# Binding a mixed polar and greasy surface on a RES domain protein

The site on this RES domain-containing protein from Actinomycetes posed a problem of mixed chemistry. Aliphatic and aromatic side chains lay among acids, arginines and exposed loop backbone, so a binder had to cover nonpolar surface without stranding the polar groups beside it. The starting design, a 68-residue minibinder, met the site with its first helix, third helix and C-terminal tail.

Target sequence: MTSPVAEAPQLVVVDAAEEVWRVGFKPEPWAWSGWEWAGADGRFHGRWDDRQGNFRTIYAGSTLLACLLEVLAGFRPDPTLVLELDDIVEDDEDAAMHPTAGAGEISYSWLEPRSAASATLTGRFCAVTAAESIAALRPQFVALAHLLTLHDFDAAALKDGRPRALTQSVATYLHATTELDGVTFASRHGDDLALWAVFERAEDPAISRTLDAIEHHPLSPEHPDLQEALRILGLSWSTI

Starting binder: RSYLKKIMKFIIRVIHQYGDVLDDLDDEFKKKAKKFQENGEEMTDEELEDLHEKLKEALPKFERSRYQ

Structure prediction before any mutation:
């Protein structure tokens, strides 16, 4: 009697039915970015964007705070940046005539074109950092991970801020070979923060069909979640 | 002269914030950005001004193309 071959690992799928948030651009944070904003290579460059430039991806967080941490993290103070800027000494007249924000400071002009929105997300998503999802994807992607100088195809590689080519390649593959609506994963800024990347499909209108019950929420400098994001990230408002 | 110091600070901030998408610049400006990172003090005023103008022009796309 021969034992049956064990079933191969399968992608872990989550059936979403929950509130999600986005910090995006006015007047509609949930709209797909216009193709005029694609890079010179004809594609978008987010972590889960298509390598071929054939579909768009919209990003969401489980809470407004999660979204704010994602969009603001790049402004965090960096000791190397502080030292480099301090080495360039301006005179007092130039500083007064051409003021600039310091390291770790956010301009109100960054905030002005942005707003928050909530929606109800419904769809089927790959829990891409789940153990069985990683096992299912690894045979396809481990060679690419090695080419990109990552140690392995694992949760660490999928959460890495660089290189983005690995996660983008996974997005291209999932879109082409499944009917899934996107991926979900824990934020690299906090394992308690759930994130979503929602793939555009050919039949989608100006907003993904997975999003309903959209509500717009003004995002002022005094907003409690924005203040909390600034505190967590060590950011302050520019005095200019 | 003091304006060139402002330009240098601008370039430093852009490279810090958007270093992962600078590869979208054409090869001429990728080389200028790399030269700035390695030997910025050897760049001519014209080279700094060219890089500055190119980065200002590209900045909205850098932001929007990678926006999450």
């Amino acid at each position: 009697m021969t034992s049956p071959v064990a079933e191969a690992p399968q992608l872990v799928v989550v059936d979403a039915a929950e509130e999600v948030w986005r910090v995006g651009f006015k007047p509609e944070p949930w709209a797909w970015s216009g193709w005029e904003w694609a890079g010179a290579d004809g594609r978008f460059h987010g972590r889960w964007d298509d390598r071929q430039g054939n579909f768009r991806t919209i990003y969401a967080g489980s809470t407004l705070l999660a979204c704010l941490l994602e969009v603001l993290a790049g402004f965090r103070p960096d000791p190397t940046l502080v030292l480099e800027l301090d080495d360039i000494v301006e005179d007092d007249e130039d500083a007064a005539m051409h003021p600039t924000a310091g390291a770790g400071e956010i301009s109100y002009s960054w905030l002005e074109p942005r707003s928050a929105a909530s929606a109800t997300l419904t769809g089927r998503f790959c829990a891409v950092t789940a153990a069985e999802s990683i096992a299912a994807l690894r045979p396809q992607f481990v060679a690419l991970a090695h080419l990109l100088t990552l140690h392995d195809f694992d949760a660490a590689a999928l959460k890495d801020g660089r290189p983005r080519a690995l996660t983008q390649s996974v997005a291209t593959y999932l879109h082409a070979t499944t009917e899934l609506d996107g991926v979900t994963f824990a934020s690299r800024h906090g394992d308690d923060l759930a994130l979503w990347a929602v793939f555009e499909r050919a039949e989608d209108p100006a907003i993904s069909r997975t999003l309903d019950a959209i509500e717009h929420h003004p995002l002022s400098p005094e907003h409690p979640d924005l203040q909390e994001a600034l505190r967590i990230l060590g950011l302050s408002w520019s005095t200019i | 002269r003091s304006y060139l110091k402002k330009i240098m600070k601008f370039i430093i901030r852009v490279i810090h914030q958007y270093g992962d998408v600078l590869d979208d610049l054409d090869d001429e400006f990728k080389k200028k950005a790399k030269k700035f990172q390695e030997n910025g003090e050897e760049m001519t005023d014209e080279e700094l001004e060219d890089l500055h103008e190119k980065l200002k022009e590209a900045l909205p796309k850098f932001e929007r193309s990678r926006y999450q």

All structures and outcomes here were computed, and remain unverified by measurement. Mutations always refer to the binder, and each design was compared with the reference, the best design up to that point.

## The tail and the third helix

The first design carried K6R, D24A and Q68R, and was predicted to be a worse binder. Arg6 largely reproduced the lysine's contacts, and Ala24 removed a close approach to the like-charged target Asp41. Arg68 found a salt bridge to target Asp49 but gave up glutamine's hydrogen bonds to target Arg22 and Arg47. Binder Ser65 and Arg66 also lost contact with target His45, so a loosened tail may have outweighed the new charge pair.

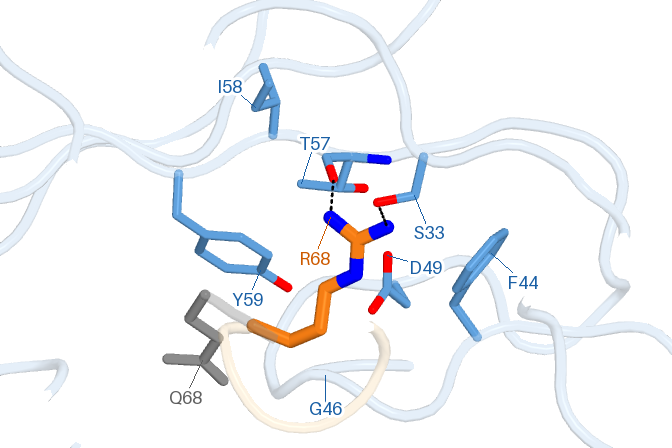
Q68R near target Phe44, Asp49, Thr57 and Tyr59, with the old side chain gray, the new one orange and target residues blue. These views use one predicted model apiece and draw its polar contacts as dashes; the description keeps to bonds found in a majority of the models.

Following S65N, Y67D and Q68W, predicted binding was enhanced, and this design became the reference. Where glutamine had made mostly polar contacts, Trp68 packed against target Tyr59, Ala60, Cys67, Glu70, Val71 and Leu195, a largely nonpolar pocket suited to a broad ring. Asp67 gave up tyrosine's packing on target Phe25 and Val71 but formed a salt bridge with target Arg22. Asn65 kept serine's backbone pairing with target His45 and added hydrogen bonds to the backbone of target Trp37, Arg43 and His45. All three were plausible contributors, and none was tested alone.

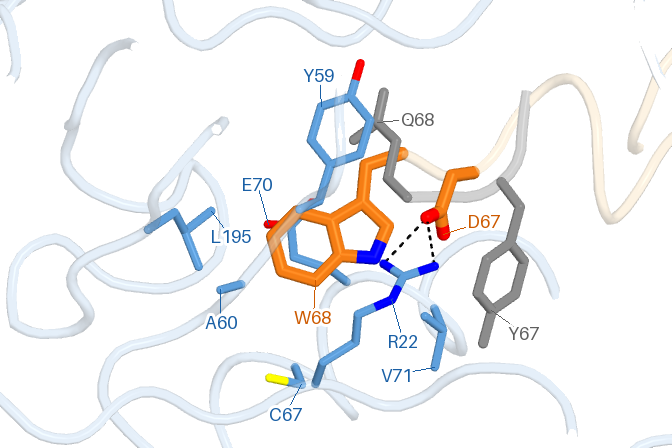
Q68W and Y67D among target Arg22, Tyr59, Ala60, Cys67, Glu70, Val71 and Leu195.

When D20L, L25V and E63Q went into the binder, modeled affinity fell. Each removed a polar interaction: the salt bridge from Asp20 to target Arg164, the backbone hydrogen bond from Leu25 to target Ala40, and the salt bridge from Glu63 to target Arg114. Leu20 and Val25 found no lasting partner and Gln63 only grazed the surface, so little seemed to repay the losses.

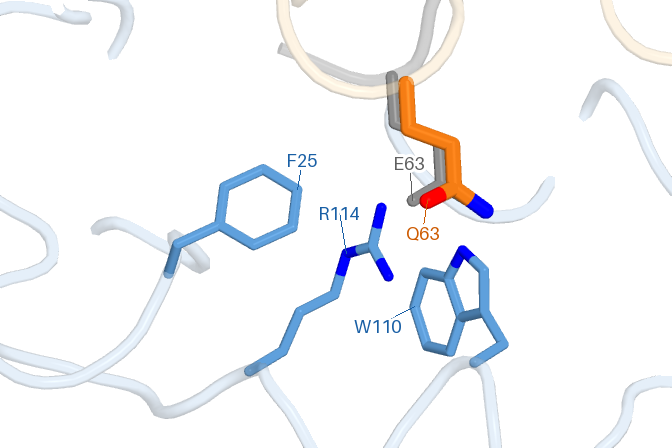
E63Q beside target Phe25, Trp110 and Arg114.

Modeling suggested that, with I12M, Q17W and K61M, the binder retained its affinity, and the reference stayed. Met12 kept isoleucine's packing on target Glu84 and Leu85 and reached target Ile88, which binder Met8 no longer touched. Trp17 lay on target Phe75 just as glutamine had. Met61 still covered target Trp37 but lacked lysine's hydrogen bond to the backbone of target Ala38. The added hydrophobicity bought little new contact.

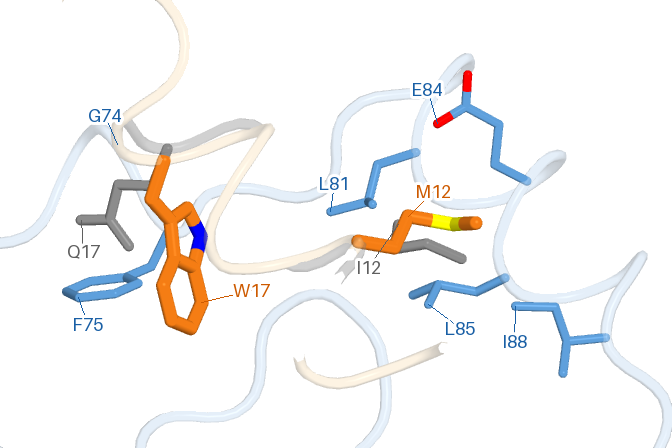
I12M and Q17W with target Gly74, Phe75, Leu81, Glu84, Leu85 and Ile88.

D26F with N65Y gave what was predicted to be a far worse binder. The model could not place it reliably, leaving no new contacts to interpret. Asp26 had had no regular partner, whereas Asn65 had fitted closely against the target backbone around His45. A tyrosine ring may have been too large there, though the phenylalanine could also have been responsible.

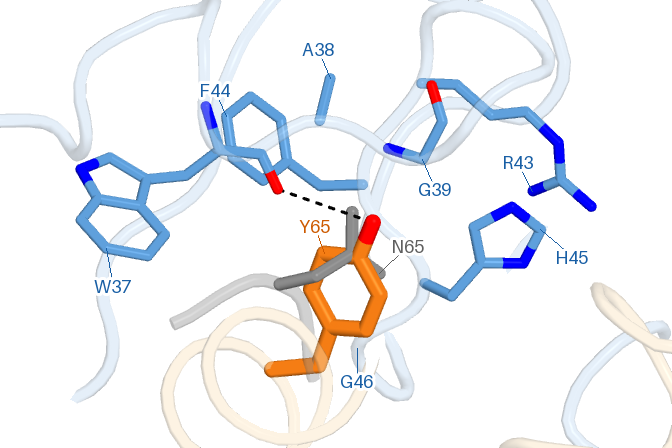
N65Y with target Trp37, Arg43, Phe44 and His45.

Following K61P and E63R, predicted binding was greatly reduced, again with no trustworthy placement. Lys61 had rested on target Trp37 and bonded to the backbone of target Ala38, and proline could have distorted the third helix there. Arg63 put a positive charge where glutamate had paired with target Arg114. Either could explain the result.

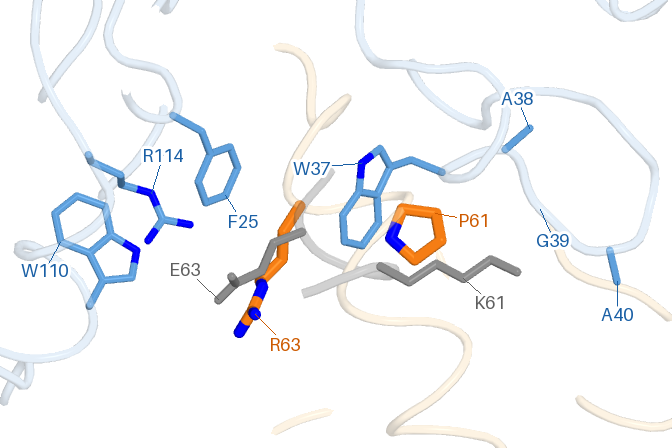
K61P and E63R with target Phe25, Trp37, Ala38, Trp110 and Arg114.

## The two helices and the target's charged residues

With K9V and E63Y in the binder, expected affinity held, and neither was kept. Lys9 had packed on target Leu85, Ile88 and Thr100 and paired with target Glu90; the shorter valine touched only target Ala103. Binder Lys5 shifted to a salt bridge with target Asp86. Tyr63 traded the salt bridge to target Arg114 for packing on target Phe25 and Trp110, suggesting that aromatic contact could stand in for the charge pair.

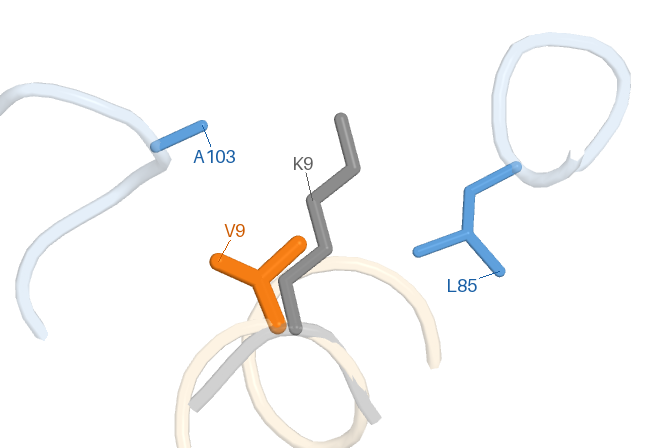
K9V near target Leu85 and Ala103, with the old binder laid onto the new pose.

Modeling suggested that, upon Y3L and P60E, the binder gained affinity, making this the new reference. Leu3 packed on target His98, whereas tyrosine had made no persistent contact. Glu60 lay against target Trp37 as proline had, so any benefit may have come from the conformation of the third helix. Binder Lys5 also gained a salt bridge to target Asp94, although binder Ser2 and Lys6 lost hydrogen bonds. The gain could not be assigned to either mutation.

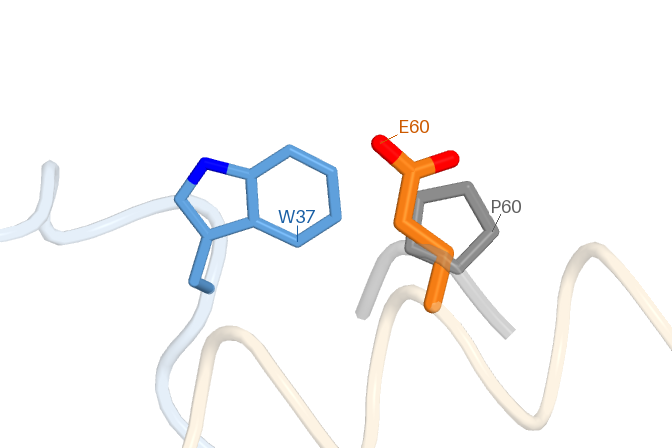
P60E beside target Trp37.

The design with D20G and R66V was predicted to be a better binder, and both mutations were carried forward. Arg66 had sat close to target Arg164; valine removed that likely repulsion while still packing on target His45. Gly20 gave up aspartate's salt bridge, by then with target Arg162, but hydrogen-bonded to that residue through its backbone. Binder Asp24 took over the salt bridge, and binder Val21 packed on target Arg164. Together, the smaller residues apparently accommodated the two arginines better.

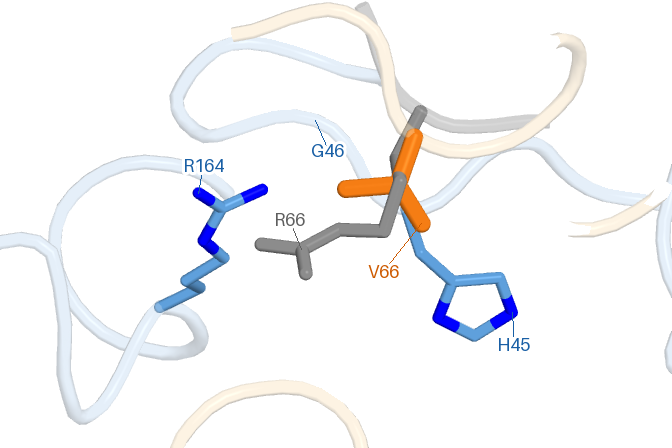
R66V with target His45, Gly46 and Arg164.

Following S2A, L22E and D24L, predicted binding was sharply reduced. Ala2 lost serine's contacts with target Asp94 and His98, and Leu24 exchanged the salt bridge to target Arg162 for packing on target His45. Binder Lys6 and Arg13 lost contacts too, suggesting a displaced first helix. Position 22 had no stable target contact in either form, but replacing leucine with a charge may have disturbed the binder's own fold.

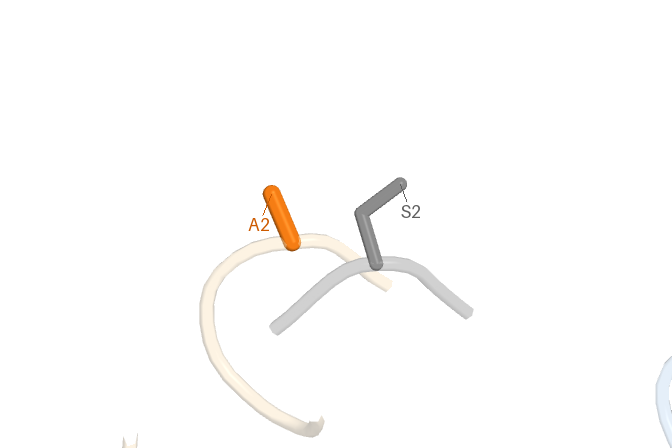
S2A, with the old binder laid onto the new pose and no target residue close enough to be drawn.

## The first helix along the target's leucines

When R13L and T44S were introduced, modeled affinity held, and the reference was unchanged. Leu13 lost arginine's hydrogen bond to the backbone of target Ala101, kept the packing on target Leu85 and Ala101, and added target Leu81. This looked like an even exchange of polar for nonpolar contact. Position 44 stayed out of the interface.

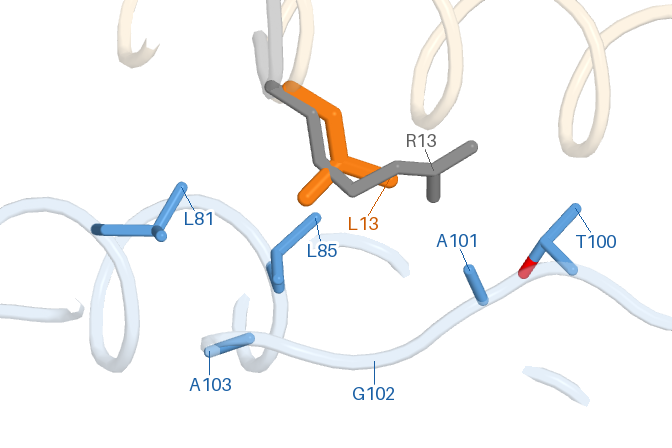
R13L with target Leu81, Leu85 and Ala101.

Modeling suggested that the binder also retained its affinity with S2A and R13L, which were not adopted. Leu13 behaved as before, and this time Ala2 still packed on target Asp94 and His98, lacking only serine's hydrogen bond. That bond therefore seemed dispensable, which pointed to L22E, D24L or their combination as the likelier cause of the earlier large drop.

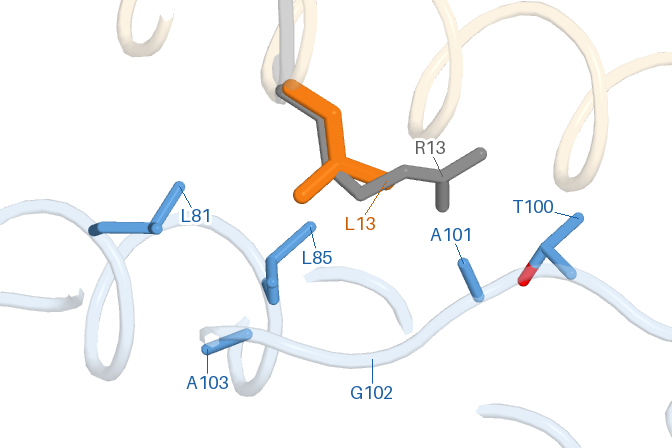
R13L beside target Leu81, Leu85, Thr100 and Ala101.

I12L with R13L was computed to be a neutral change and was set aside. Leu12 covered target Glu84 and Leu85 just as isoleucine had, while Leu13 packed on target Leu81 and Leu85 without arginine's link to target Ala101. This patch appeared to accept aliphatic side chains without much regard to branching.

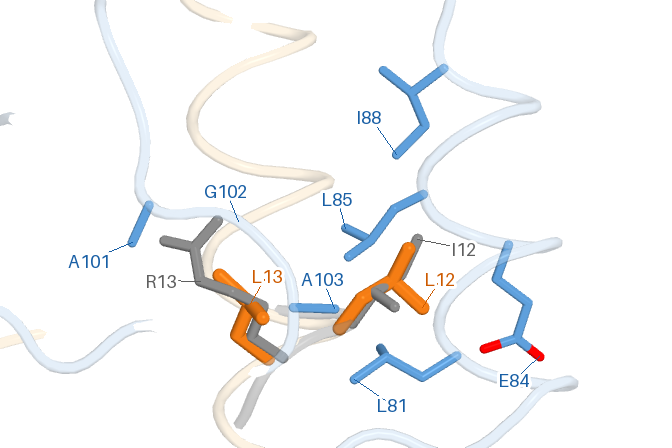
R13L and I12L with target Leu81, Glu84, Leu85 and Ile88.

## The target's His45 loop and the length of the first helix

Following Q17R and N65S, predicted binding was essentially unaltered, and the reference stood. Arg17 matched glutamine's packing on target Gly74 and Phe75. Ser65 lost asparagine's additional hydrogen bonds but preserved the backbone pairing with target His45. Binder Asp24 lost its salt bridge, while binder Lys9 and Lys61 gained hydrogen bonds that may have compensated. Asparagine was apparently not essential, which hinted that the earlier three-mutation gain owed more to positions 67 and 68.

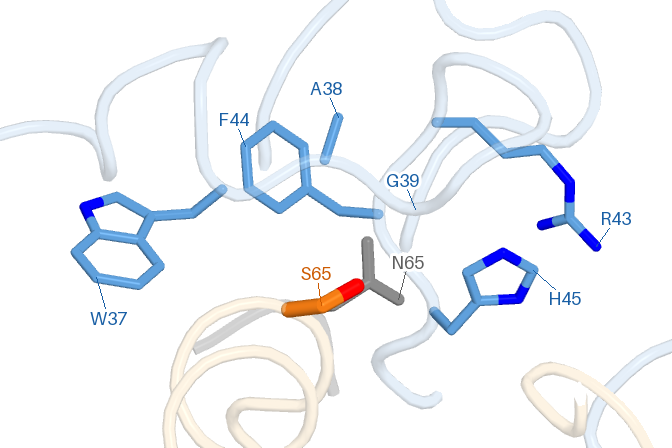
N65S with target Trp37, Arg43, Phe44 and His45.

When I12L, D23E and D24L went in, expected affinity fell. Leu12 again kept isoleucine's contacts. Leu24 packed on target Arg164 instead of pairing with target Arg162, and binder Leu25 left target His45. Glu23 picked up the salt bridge to target Arg162, where Asp23 had had no partner, yet this did not rescue the design. Since I12L had been tolerated, positions 23 and 24 were the likelier cause, perhaps through local fit more than charge pairing.

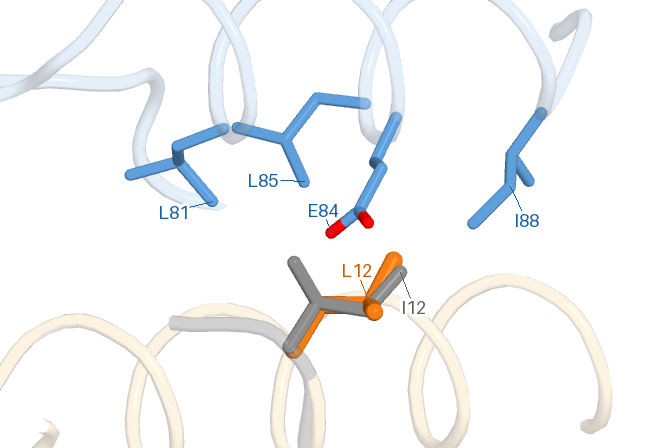
I12L with target Leu81, Glu84, Leu85 and Ile88.

Modeling suggested that, upon L3R, I12F and V21A, the binder lost affinity. Arg3 still packed on target His98. Phe12 touched target Glu84 and Ile88 but no longer Leu85, which isoleucine, leucine and methionine had all reached, and Ala21 lost valine's contact with target Arg164. Binder Asn65 also lost its backbone pairing with target His45. Poorer packing along the first helix was a reasonable, but shared, explanation.

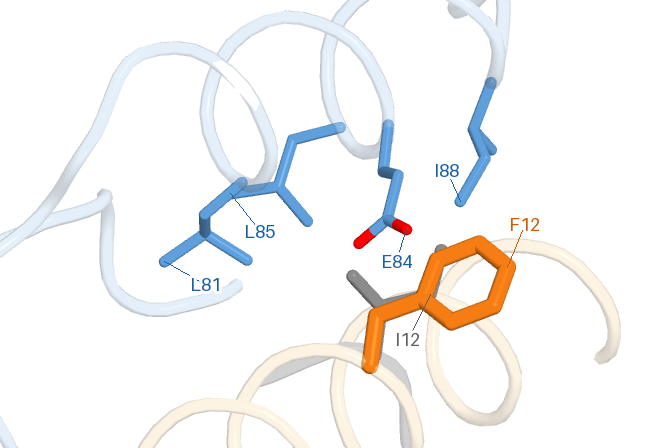
I12F with target Leu81, Glu84, Leu85 and Ile88.

K6G, M8F and D24E gave a design predicted to bind worse. Gly6 all but lost lysine's packing on target His98 and Thr100, and glycine tends to weaken a helix. Phe8 merely brushed target Ile88, where methionine had packed. Glu24 kept the negative charge but not the salt bridge to target Arg162, and binder Ser2 lost its contacts as well. The mutations could not be separated, but each thinned the interface.

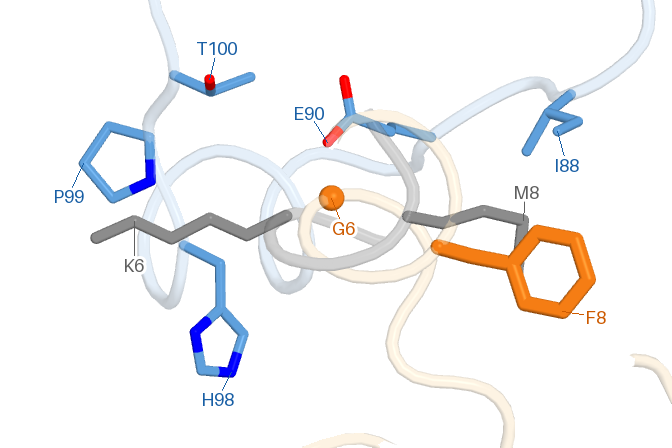
K6G and M8F with target Ile88, Glu90, His98, Pro99 and Thr100.

## What the target wants from a binder

The best design carried Y3L, D20G, P60E, S65N, R66V, Y67D and Q68W. It was predicted to bind far better than the start, with a confidently modeled interface.

Final binder: RSLLKKIMKFIIRVIHQYGGVLDDLDDEFKKKAKKFQENGEEMTDEELEDLHEKLKEALEKFERNVDW

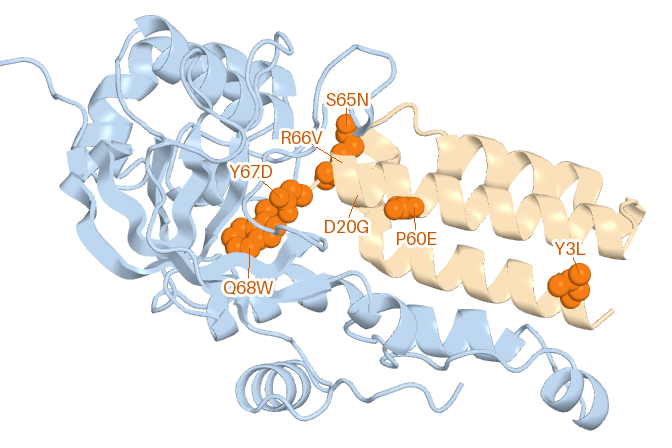
The whole final complex, with the target pale blue, the binder pale orange and side chains that differ from the start as orange spheres.

At the binder's C-terminal end, the predictions favored tryptophan at 68 in the pocket around target Tyr59, Val71 and Leu195, an acid at 67 facing target Arg22, and a small uncharged residue at 66 near target Arg164. Position 65 suited asparagine or serine, paired with the backbone of target His45. Binder Glu60, Lys61 and Arg64 covered target Trp37, and position 63 accepted glutamate or tyrosine.

Along the first helix, they favored leucine at 3 and lysine at 6 against target His98, methionine at 8 against target Ile88, and an aliphatic residue at 12 against target Leu85. Gly20, Val21 and Asp24 suited the target's Arg162 and Arg164; every design that replaced Asp24 fared worse, though always alongside other mutations. Positions 13 and 17 were permissive.

The mutations to treat warily, all inferred from combined changes, were bulky aromatics at 8, 12, 26 and 65, proline at 61, glycine at 6, a charge at 22, and arginine at 63, 66 or 68, near the target's own arginines.